# Fitting a helical minibinder to the strands of a DUF2218 protein

A binder lying across exposed β-strands has a mixed chemical problem. It must cover greasy side chains while accommodating the charged ones beside them, and any polar group it takes away from water needs a new partner. Here those strands belong to a DUF2218 domain-containing protein from Actinomycetota.

Target sequence: MLIAEANVETERSSRYLVQLCRHLDHKANSHPDVQARTTWRDDYGIADFGWGRCICRADPGALKVRVEALDEEKLARVKGVVTERLMGFGRRDQLTVTWASPQHGGSAPAQTATDTTTGERASHD

The starting design, a 64-residue minibinder: SPSAEEINRMYELLQELMKKFERKGGDSPTLKKKIRSIVDRLMVSPDPSLIQEIKAVLEEVEAA

The two are predicted to dock like this:
Amino acid sequence: MLIAEANVETERSSRYLVQLCRHLDHKANSHPDVQARTTWRDDYGIADFGWGRCICRADPGALKVRVEALDEEKLARVKGVVTERLMGFGRRDQLTVTWASPQHGGSAPAQTATDTTTGERASHD
Amino acid sequence: SPSAEEINRMYELLQELMKKFERKGGDSPTLKKKIRSIVDRLMVSPDPSLIQEIKAVLEEVEAA
Repeated sequence: MLIAEANVETERSSRYLVQLCRHLDHKANSHPDVQARTTWRDDYGIADFGWGRCICRADPGALKVRVEALDEEKLARVKGVVTERLMGFGRRDQLTVTWASPQHGGSAPAQTATDTTTGERASHD
Repeated sequence: SPSAEEINRMYELLQELMKKFERKGGDSPTLKKKIRSIVDRLMVSPDPSLIQEIKAVLEEVEAA
């Protein structure tokens, strides 16, 4: 399971959390392959895509997001969906979404050099 | 540290907990704090004990 995290600085963290979760939810989204079974409240939410997951928390001043997926291609897809929706909602607030891997890189993460993801985007799909 | 299967279980149980809490009214301040604490730990540093903790809170919601 691969993991990525983002810290989105905003004074409207709860509002963007709710908007994100609502739009990820299978009842409201327009893209079947990115729809999720989503459960949320005003300060936390979980979206389950089957092939990936997103958990988020609204803190004062920041929306914290963690995504997990089975492989790099699926991880990039979850990150892409989340980024696209937040960038859309936050265009007026100029939101930026920057993803980082958590400290857990495994003992041989240098083989992410599987090159570039060959790691990398090309194998993402 | 938890396995991928344990993490999947934590997510499944937490979603179940959140749904059931909402069906029960979703207004207990004590249960709200417990659920938020679980979310915080899952996002920062999950460990296998979260599975049992989520199950315990789920039982509290059922009893409420």

All structures and binding outcomes here are computed predictions, not measurements.

The binder's first helix crosses the target's Thr39, Ile46 and Arg53, while its second covers the target's Tyr44, Ile55 and Arg57. Each trial makes substitutions in the incumbent, the best design so far, and is compared with it.

## The strands beneath the helices

Trial 1 puts leucine in place of the binder's Tyr11 and methionine in place of Gln15. The tyrosine rests on the target's Ile46, Arg53 and Ile55 and hydrogen-bonds to Glu68, while the glutamine bonds to the target's Thr39 and Arg37 backbone. Predicted affinity decreases. Both newcomers still reach the target's Ile46, but neither side chain makes those hydrogen bonds, which may explain the loss.

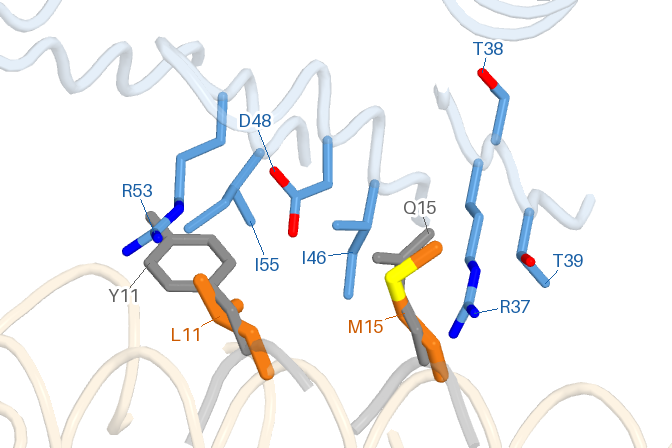
Leucine and methionine at binder positions 11 and 15 near target Ile46 and Arg53, with old side chains gray, new ones orange and target residues blue. Throughout, dashed lines are the polar contacts of just the one model drawn; the description keeps to bonds found in a majority of the models.

Trial 2 tries leucine for the binder's Asn8, which grazes the target's Met1 and Arg53, and tyrosine for Arg36, which forms a salt bridge with the target's Asp43 and leans on Tyr44. The design is predicted to bind much worse. Leu8 meets the target's Arg53, and Tyr36 bonds to its Asp59 and Ala58 backbone. The lost salt bridge or a greasy leucine in polar surroundings could be responsible.

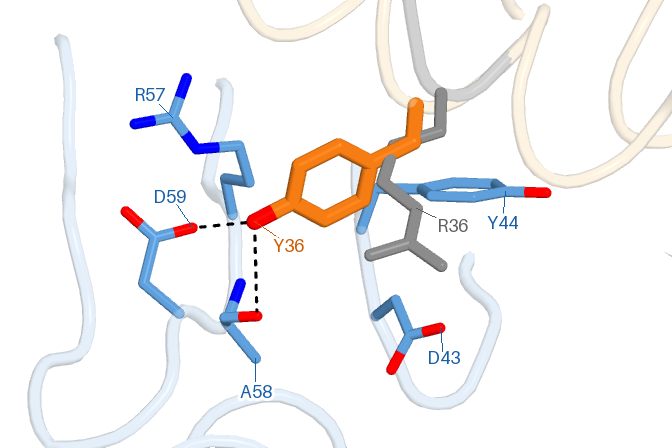
Tyrosine in place of binder Arg36, beside target Asp43, Arg57 and Asp59.

In trial 3, serine replaces that same lightly engaged Asn8, and arginine replaces the binder's Glu12, which has no lasting target contact. Predicted affinity falls. Ser8 gains a hydrogen bond to the target's Arg53 and Arg12 finds no partner, so the contacts do not explain the decline.

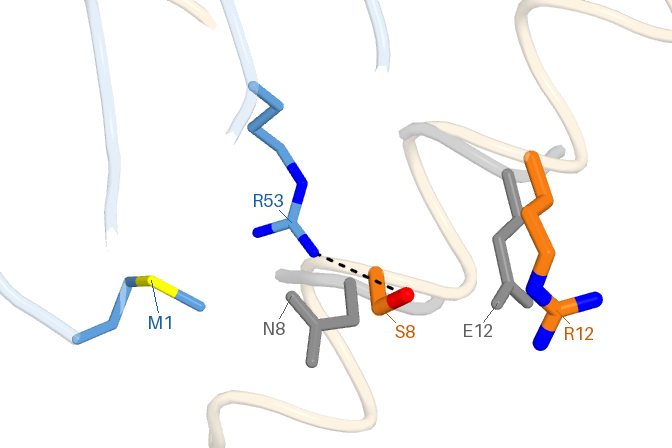
Serine and arginine at binder positions 8 and 12, with target Met1 and Arg53.

Trial 4 places phenylalanine at the binder's Tyr11, leucine at Met18 and tyrosine at Phe21. Tyr11 bonds to the target's Glu68, Met18 nestles among its Thr39, Trp40, Tyr44 and Ile46, and Phe21 brushes its Arg41. Predicted affinity drops sharply. Phe11 loses the target's Glu68, Leu18 misses its Trp40, and Tyr21 remains peripheral. Hydrogen bonds from the binder's Gln15 and Gly26 also disappear, suggesting that the combination unsettles the first helix.

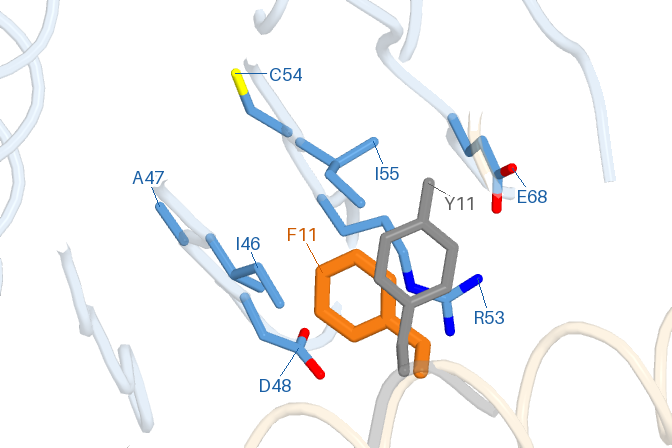
Phenylalanine in place of binder Tyr11, near target Ile46, Arg53, Ile55 and Glu68.

Trial 5 puts phenylalanine in place of the well-enclosed Met18 and methionine in place of the binder's Val44, which skims the target's Arg57. This variant is predicted to bind worse. Phe18 trades the target's Trp40 for Gly45, and Met44 makes no steady contact. A rigid ring may fit less comfortably than flexible methionine.

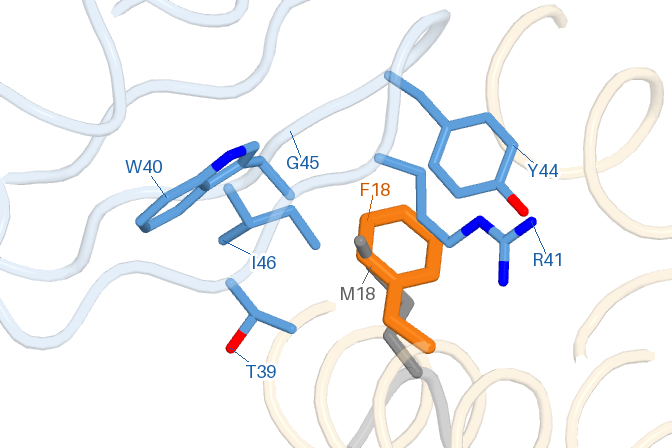
Phenylalanine in place of binder Met18, among target Thr39, Trp40, Tyr44 and Ile46.

## The arginines around the site

Trial 6 brings glutamate to the binder's Lys19, which lies against the target's Thr39, and to Asp40, which forms a salt bridge with the target's Arg57. Predicted affinity increases, and this becomes the incumbent. Glu19 pairs with the target's Arg37 and hydrogen-bonds to Thr39, while the binder's Glu22 gains a salt bridge to the target's Arg41. Glu40 still touches Arg57 but lacks the bridge. Reversing the charge near Arg37 is the likeliest benefit.

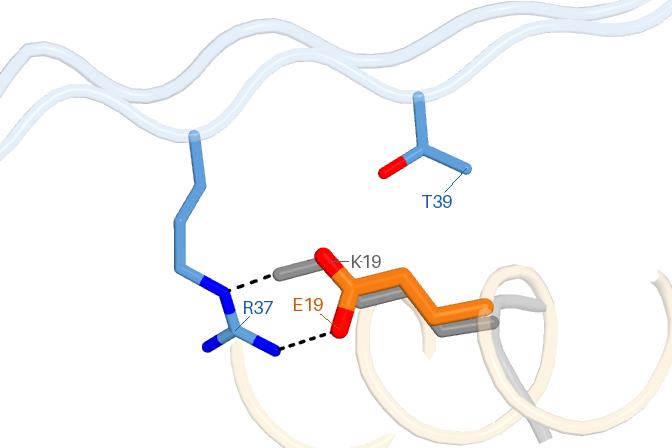
Glutamate in place of binder Lys19, with target Arg37 and Thr39.

Trial 7 substitutes arginine for the binder's Asn8, now bonded to the target's Arg53, and glutamate for Gln15, the partner of the target's Thr39 and Arg37 backbone. The design is predicted to bind far worse, and no reliable bound structure emerges. Arg8 might repel Arg53, and charged glutamate cannot donate a hydrogen bond as glutamine does.

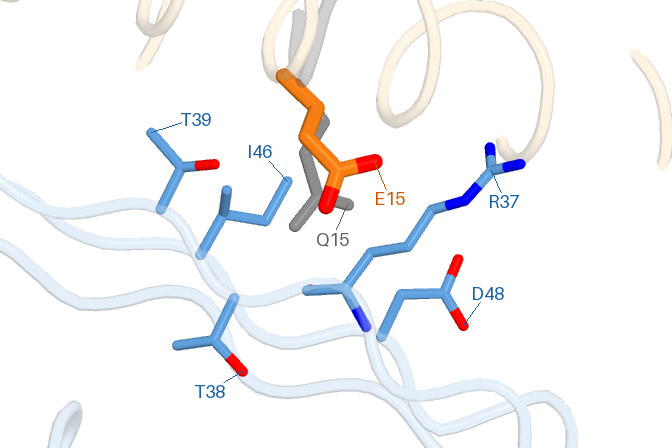
Glutamate in place of binder Gln15, with target Arg37, Thr39 and Ile46.

Trial 8 has arginine in place of the binder's Tyr11, threonine in place of Glu40 and isoleucine in place of Leu42. Tyr11 spans the target's Ile46, Arg53, Ile55 and Glu68, while the other two touch its Arg57 and Ile55, respectively. A large decrease in predicted affinity follows. Thr40 keeps its contact and Ile42 hardly reaches the target. Arg11 loses Glu68 and brings positive charge close to Arg53, a plausible source of repulsion.

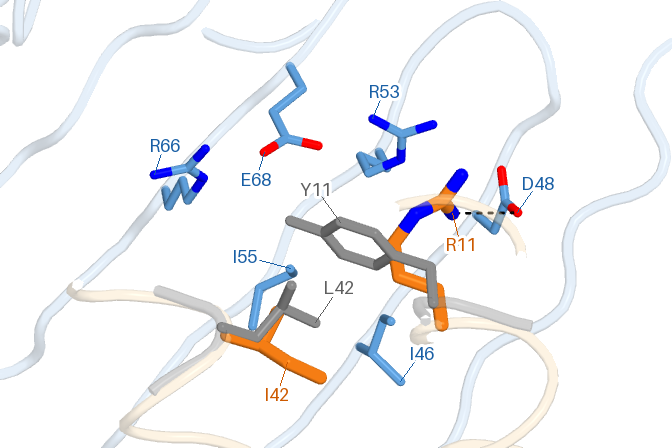
Arginine and isoleucine at binder positions 11 and 42, near target Arg53, Ile55 and Arg66.

Trial 9 tests glutamine for the binder's Gly26, whose backbone bonds to the target's Arg41, and tryptophan for Met43, which sits among the target's Ile55, Cys56, Arg57, Lys64 and Val65. Predicted binding is much weaker. Trp43 keeps those neighbors, but Gln26 loses the backbone bond and the binder's Tyr11 parts from the target's Glu68. The bulky ring may shift the binder, or the loop may need glycine's flexibility.

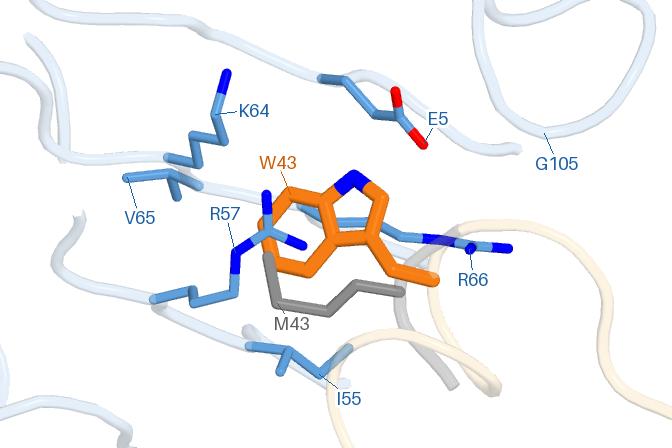
Tryptophan in place of binder Met43, near target Ile55, Arg57, Lys64 and Arg66.

Trial 10 shortens the binder's Glu22 and Glu40 to aspartate. The former lies along the target's Arg41 in a salt bridge, and the latter rests on its Arg57. Predicted affinity decreases. Both aspartates form salt bridges but lose the close packing, so glutamate's extra carbon may be useful against arginine's long chain.

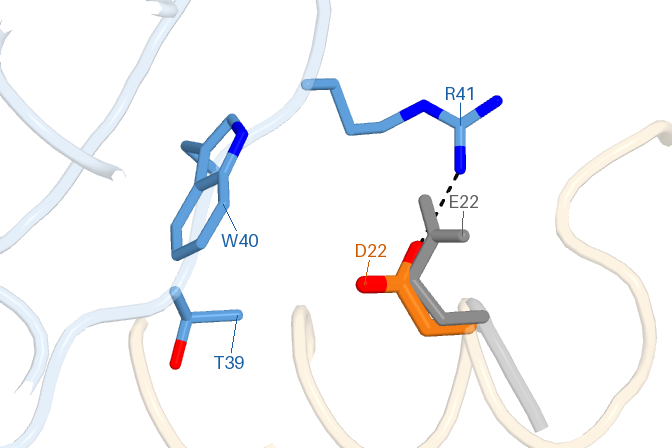
Aspartate in place of binder Glu22, with target Thr39, Trp40 and Arg41.

Trial 11 puts lysine in place of the binder's Gln15, with its bonds to the target's Arg37 and Thr39, and methionine in place of Glu40, next to the target's Arg57. The result is predicted to bind far worse. Met40 maintains contact, while Lys15 turns to the target's Asp48. That new salt bridge may be a poor exchange for glutamine's hydrogen bonds.

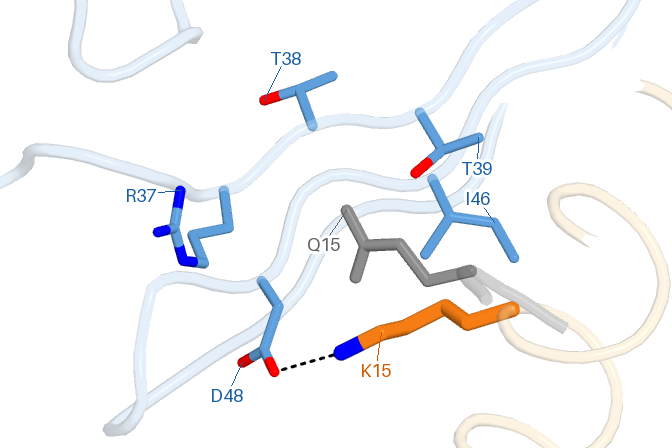
Lysine in place of binder Gln15, near target Arg37, Thr39 and Asp48.

## The rim and the surface around the target's Tyr44

Trial 12 introduces glutamine for the binder's Ala4, aspartate for Asn8 and tyrosine for Arg36. Ala4 has no steady partner, Asn8 bonds to the target's Arg53, and Arg36 now bridges the target's Asp43 and Asp59 while lying near the like-charged Arg57. The design is predicted to bind better and takes over as incumbent. Gln4 bonds to the backbone of the target's Met1, Asp8 forms a salt bridge with Arg53, and Tyr36 repeats its contacts from trial 2. Since that earlier design lost with the same tyrosine, its companions probably matter.

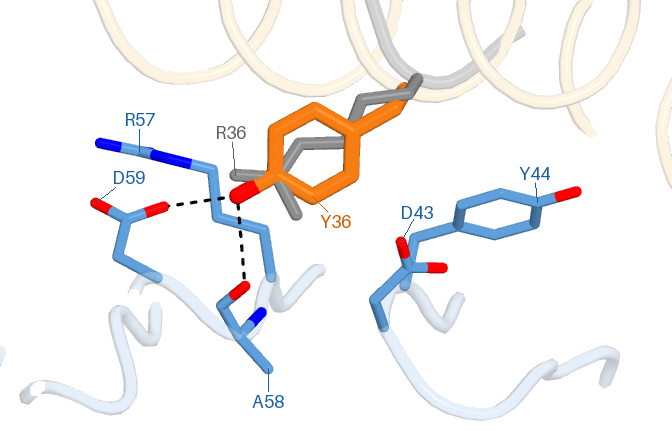
Tyrosine in place of binder Arg36, among target Asp43, Tyr44, Arg57 and Asp59.

In trial 13, arginine replaces the binder's Met18, which covers the target's Thr39, Tyr44, Gly45 and Ile46, and phenylalanine replaces Leu42, beside the target's Ile55. Predicted affinity falls steeply, with no trustworthy arrangement of the complex. Burying a charge at position 18 and crowding position 42 are both possible causes.

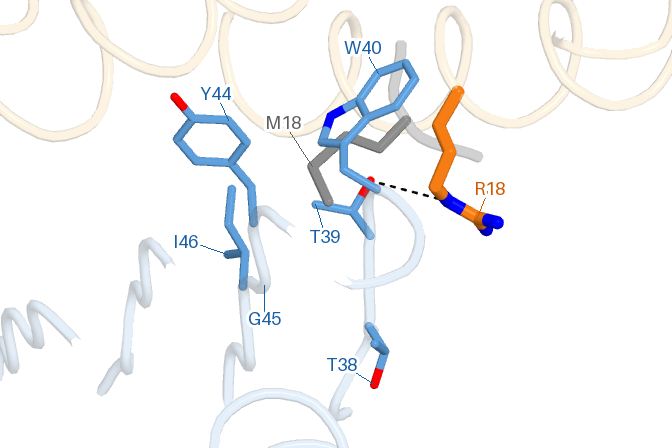
Arginine in place of binder Met18, with target Thr39, Tyr44 and Ile46.

Trial 14 sets lysine in place of the binder's unengaged Glu12 and arginine in place of Tyr36, which bonds to the target's Ala58 and Asp59. Predicted affinity is about unchanged, and the incumbent stays. Lys12 remains free, while Arg36 recovers both its salt bridges and its awkward closeness to the target's Arg57. Position 36 seems to accept either residue, which points to Gln4 or Asp8 for the gain in trial 12.

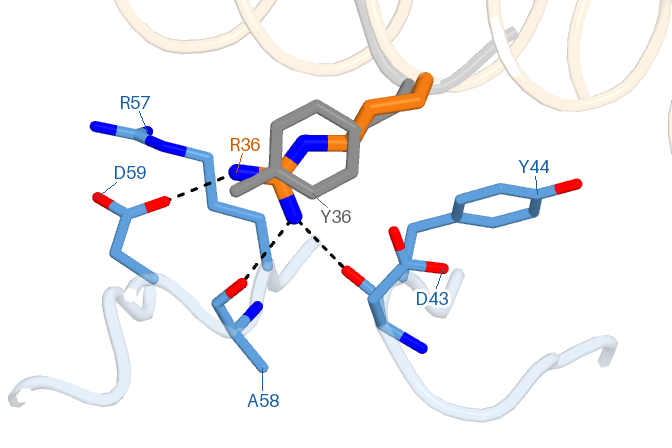
Arginine in place of binder Tyr36, near target Asp43, Arg57 and Asp59.

Trial 15 pairs arginine at the binder's Met18 with alanine at Tyr36. Both original residues touch the target's Tyr44. The variant is predicted to bind much worse. Arg18 reaches the target's Asp43 and bonds to Tyr44 but leaves Ile46, while Ala36 loses contact altogether. The new polar interactions apparently cannot repay the lost packing.

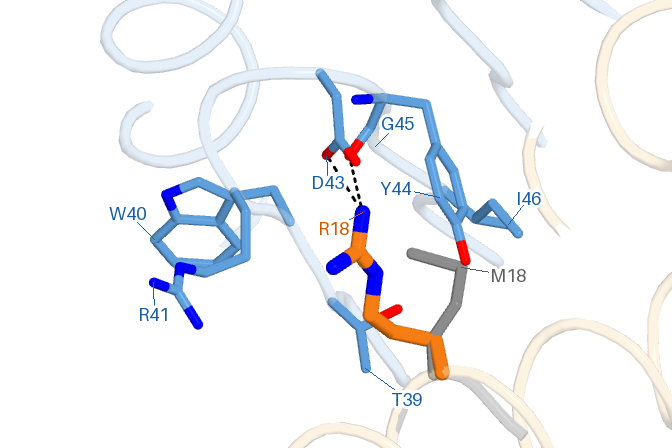
Arginine in place of binder Met18, among target Arg41, Asp43, Tyr44 and Ile46.

Trial 16 tries leucine for the binder's Ile35 and isoleucine for Val39. Both sit against the target's Tyr44, and the valine also meets its Ile55. Predicted affinity decreases greatly. Tyr44 stays covered, but the Ile55 contact goes, as does the bond from the binder's Gly26 to the target's Arg41. Shape, beyond greasiness, seems to matter here.

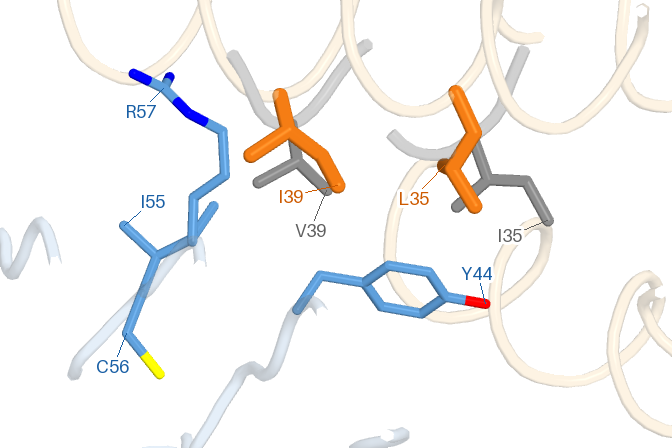
Leucine and isoleucine at binder positions 35 and 39, with target Tyr44 and Ile55.

## The flanks of the site

Trial 17 puts phenylalanine in place of the binder's Tyr11, still bonded to the target's Glu68, and histidine in place of Lys32, which pairs with the target's Asp42 and Asp43 but lies near its Arg41. Predicted affinity increases, making this the incumbent. Phe11 touches Arg53, Ile55 and Glu68 without the hydrogen bond, and His32 rests against Asp43 and bonds to it. Relief of repulsion from Arg41 may help. The tyrosine hydroxyl looks dispensable here, which casts suspicion on the other substitutions in trial 4.

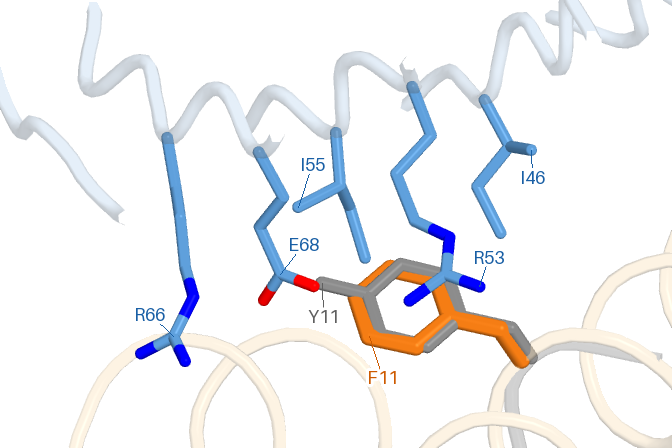
Phenylalanine in place of binder Tyr11, beside target Arg53, Ile55 and Glu68.

Trial 18 places asparagine at the binder's Asp8 and Gln15, and valine at Leu42. Asp8 pairs with the target's Arg53, Gln15 bonds to its Arg37 backbone, and Leu42 now only grazes the target. The design is predicted to bind far worse. Asn8 keeps only a hydrogen bond, Asn15 falls short of Arg37, and Val42 remains marginal. Lost charge and lost reach probably both contribute.

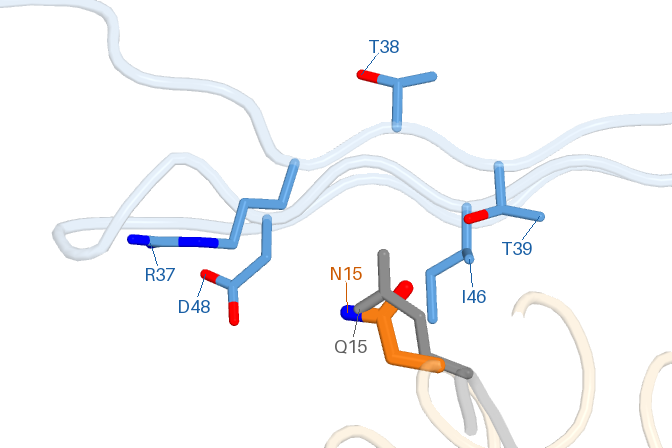
Asparagine in place of binder Gln15, with target Arg37, Thr39 and Ile46.

## What this target wants

The best design comes from trial 17 and carries the substitutions from trials 6 and 12. It has a confidently modelled interface and is predicted to bind far better than the start.

Final sequence: SPSQEEIDRMFELLQELMEKFERKGGDSPTLHKKIYSIVERLMVSPDPSLIQEIKAVLEEVEAA

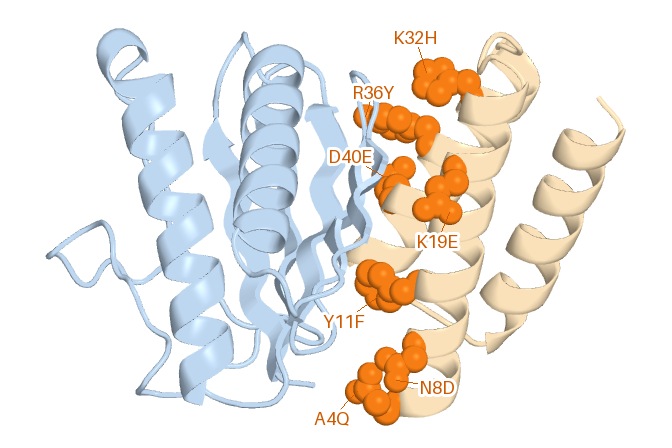
The final complex, with the target pale blue, the binder pale orange and side chains that differ from the start as orange spheres.

Because substitutions always came in groups, individual preferences remain inferences. The predictions favor a closely fitted hydrophobic center on the binder: an aromatic ring at position 11, Leu14 and Met18 over the target's Ile46, Ile35 and Val39 against its Tyr44, and Met43 beside its Ile55. They also favor keeping the binder's Gln15, which reaches the target's Arg37 backbone, and Gly26 in the loop.

Around that center, they favor acids facing the target's arginines: Asp8 for Arg53, Glu19 for Arg37, Glu22 for Arg41 and Glu40 near Arg57. The binder's Gln4 and His32 offer polar contacts at the edges, and position 36 can take tyrosine or arginine.

The predictions argue against arginine at binder positions 8, 11 and 18, against either charge at 15, and against reshaping the hydrophobic residues at 18, 35, 39, 42 and 43. An extra salt bridge is unlikely to help if it costs that fit.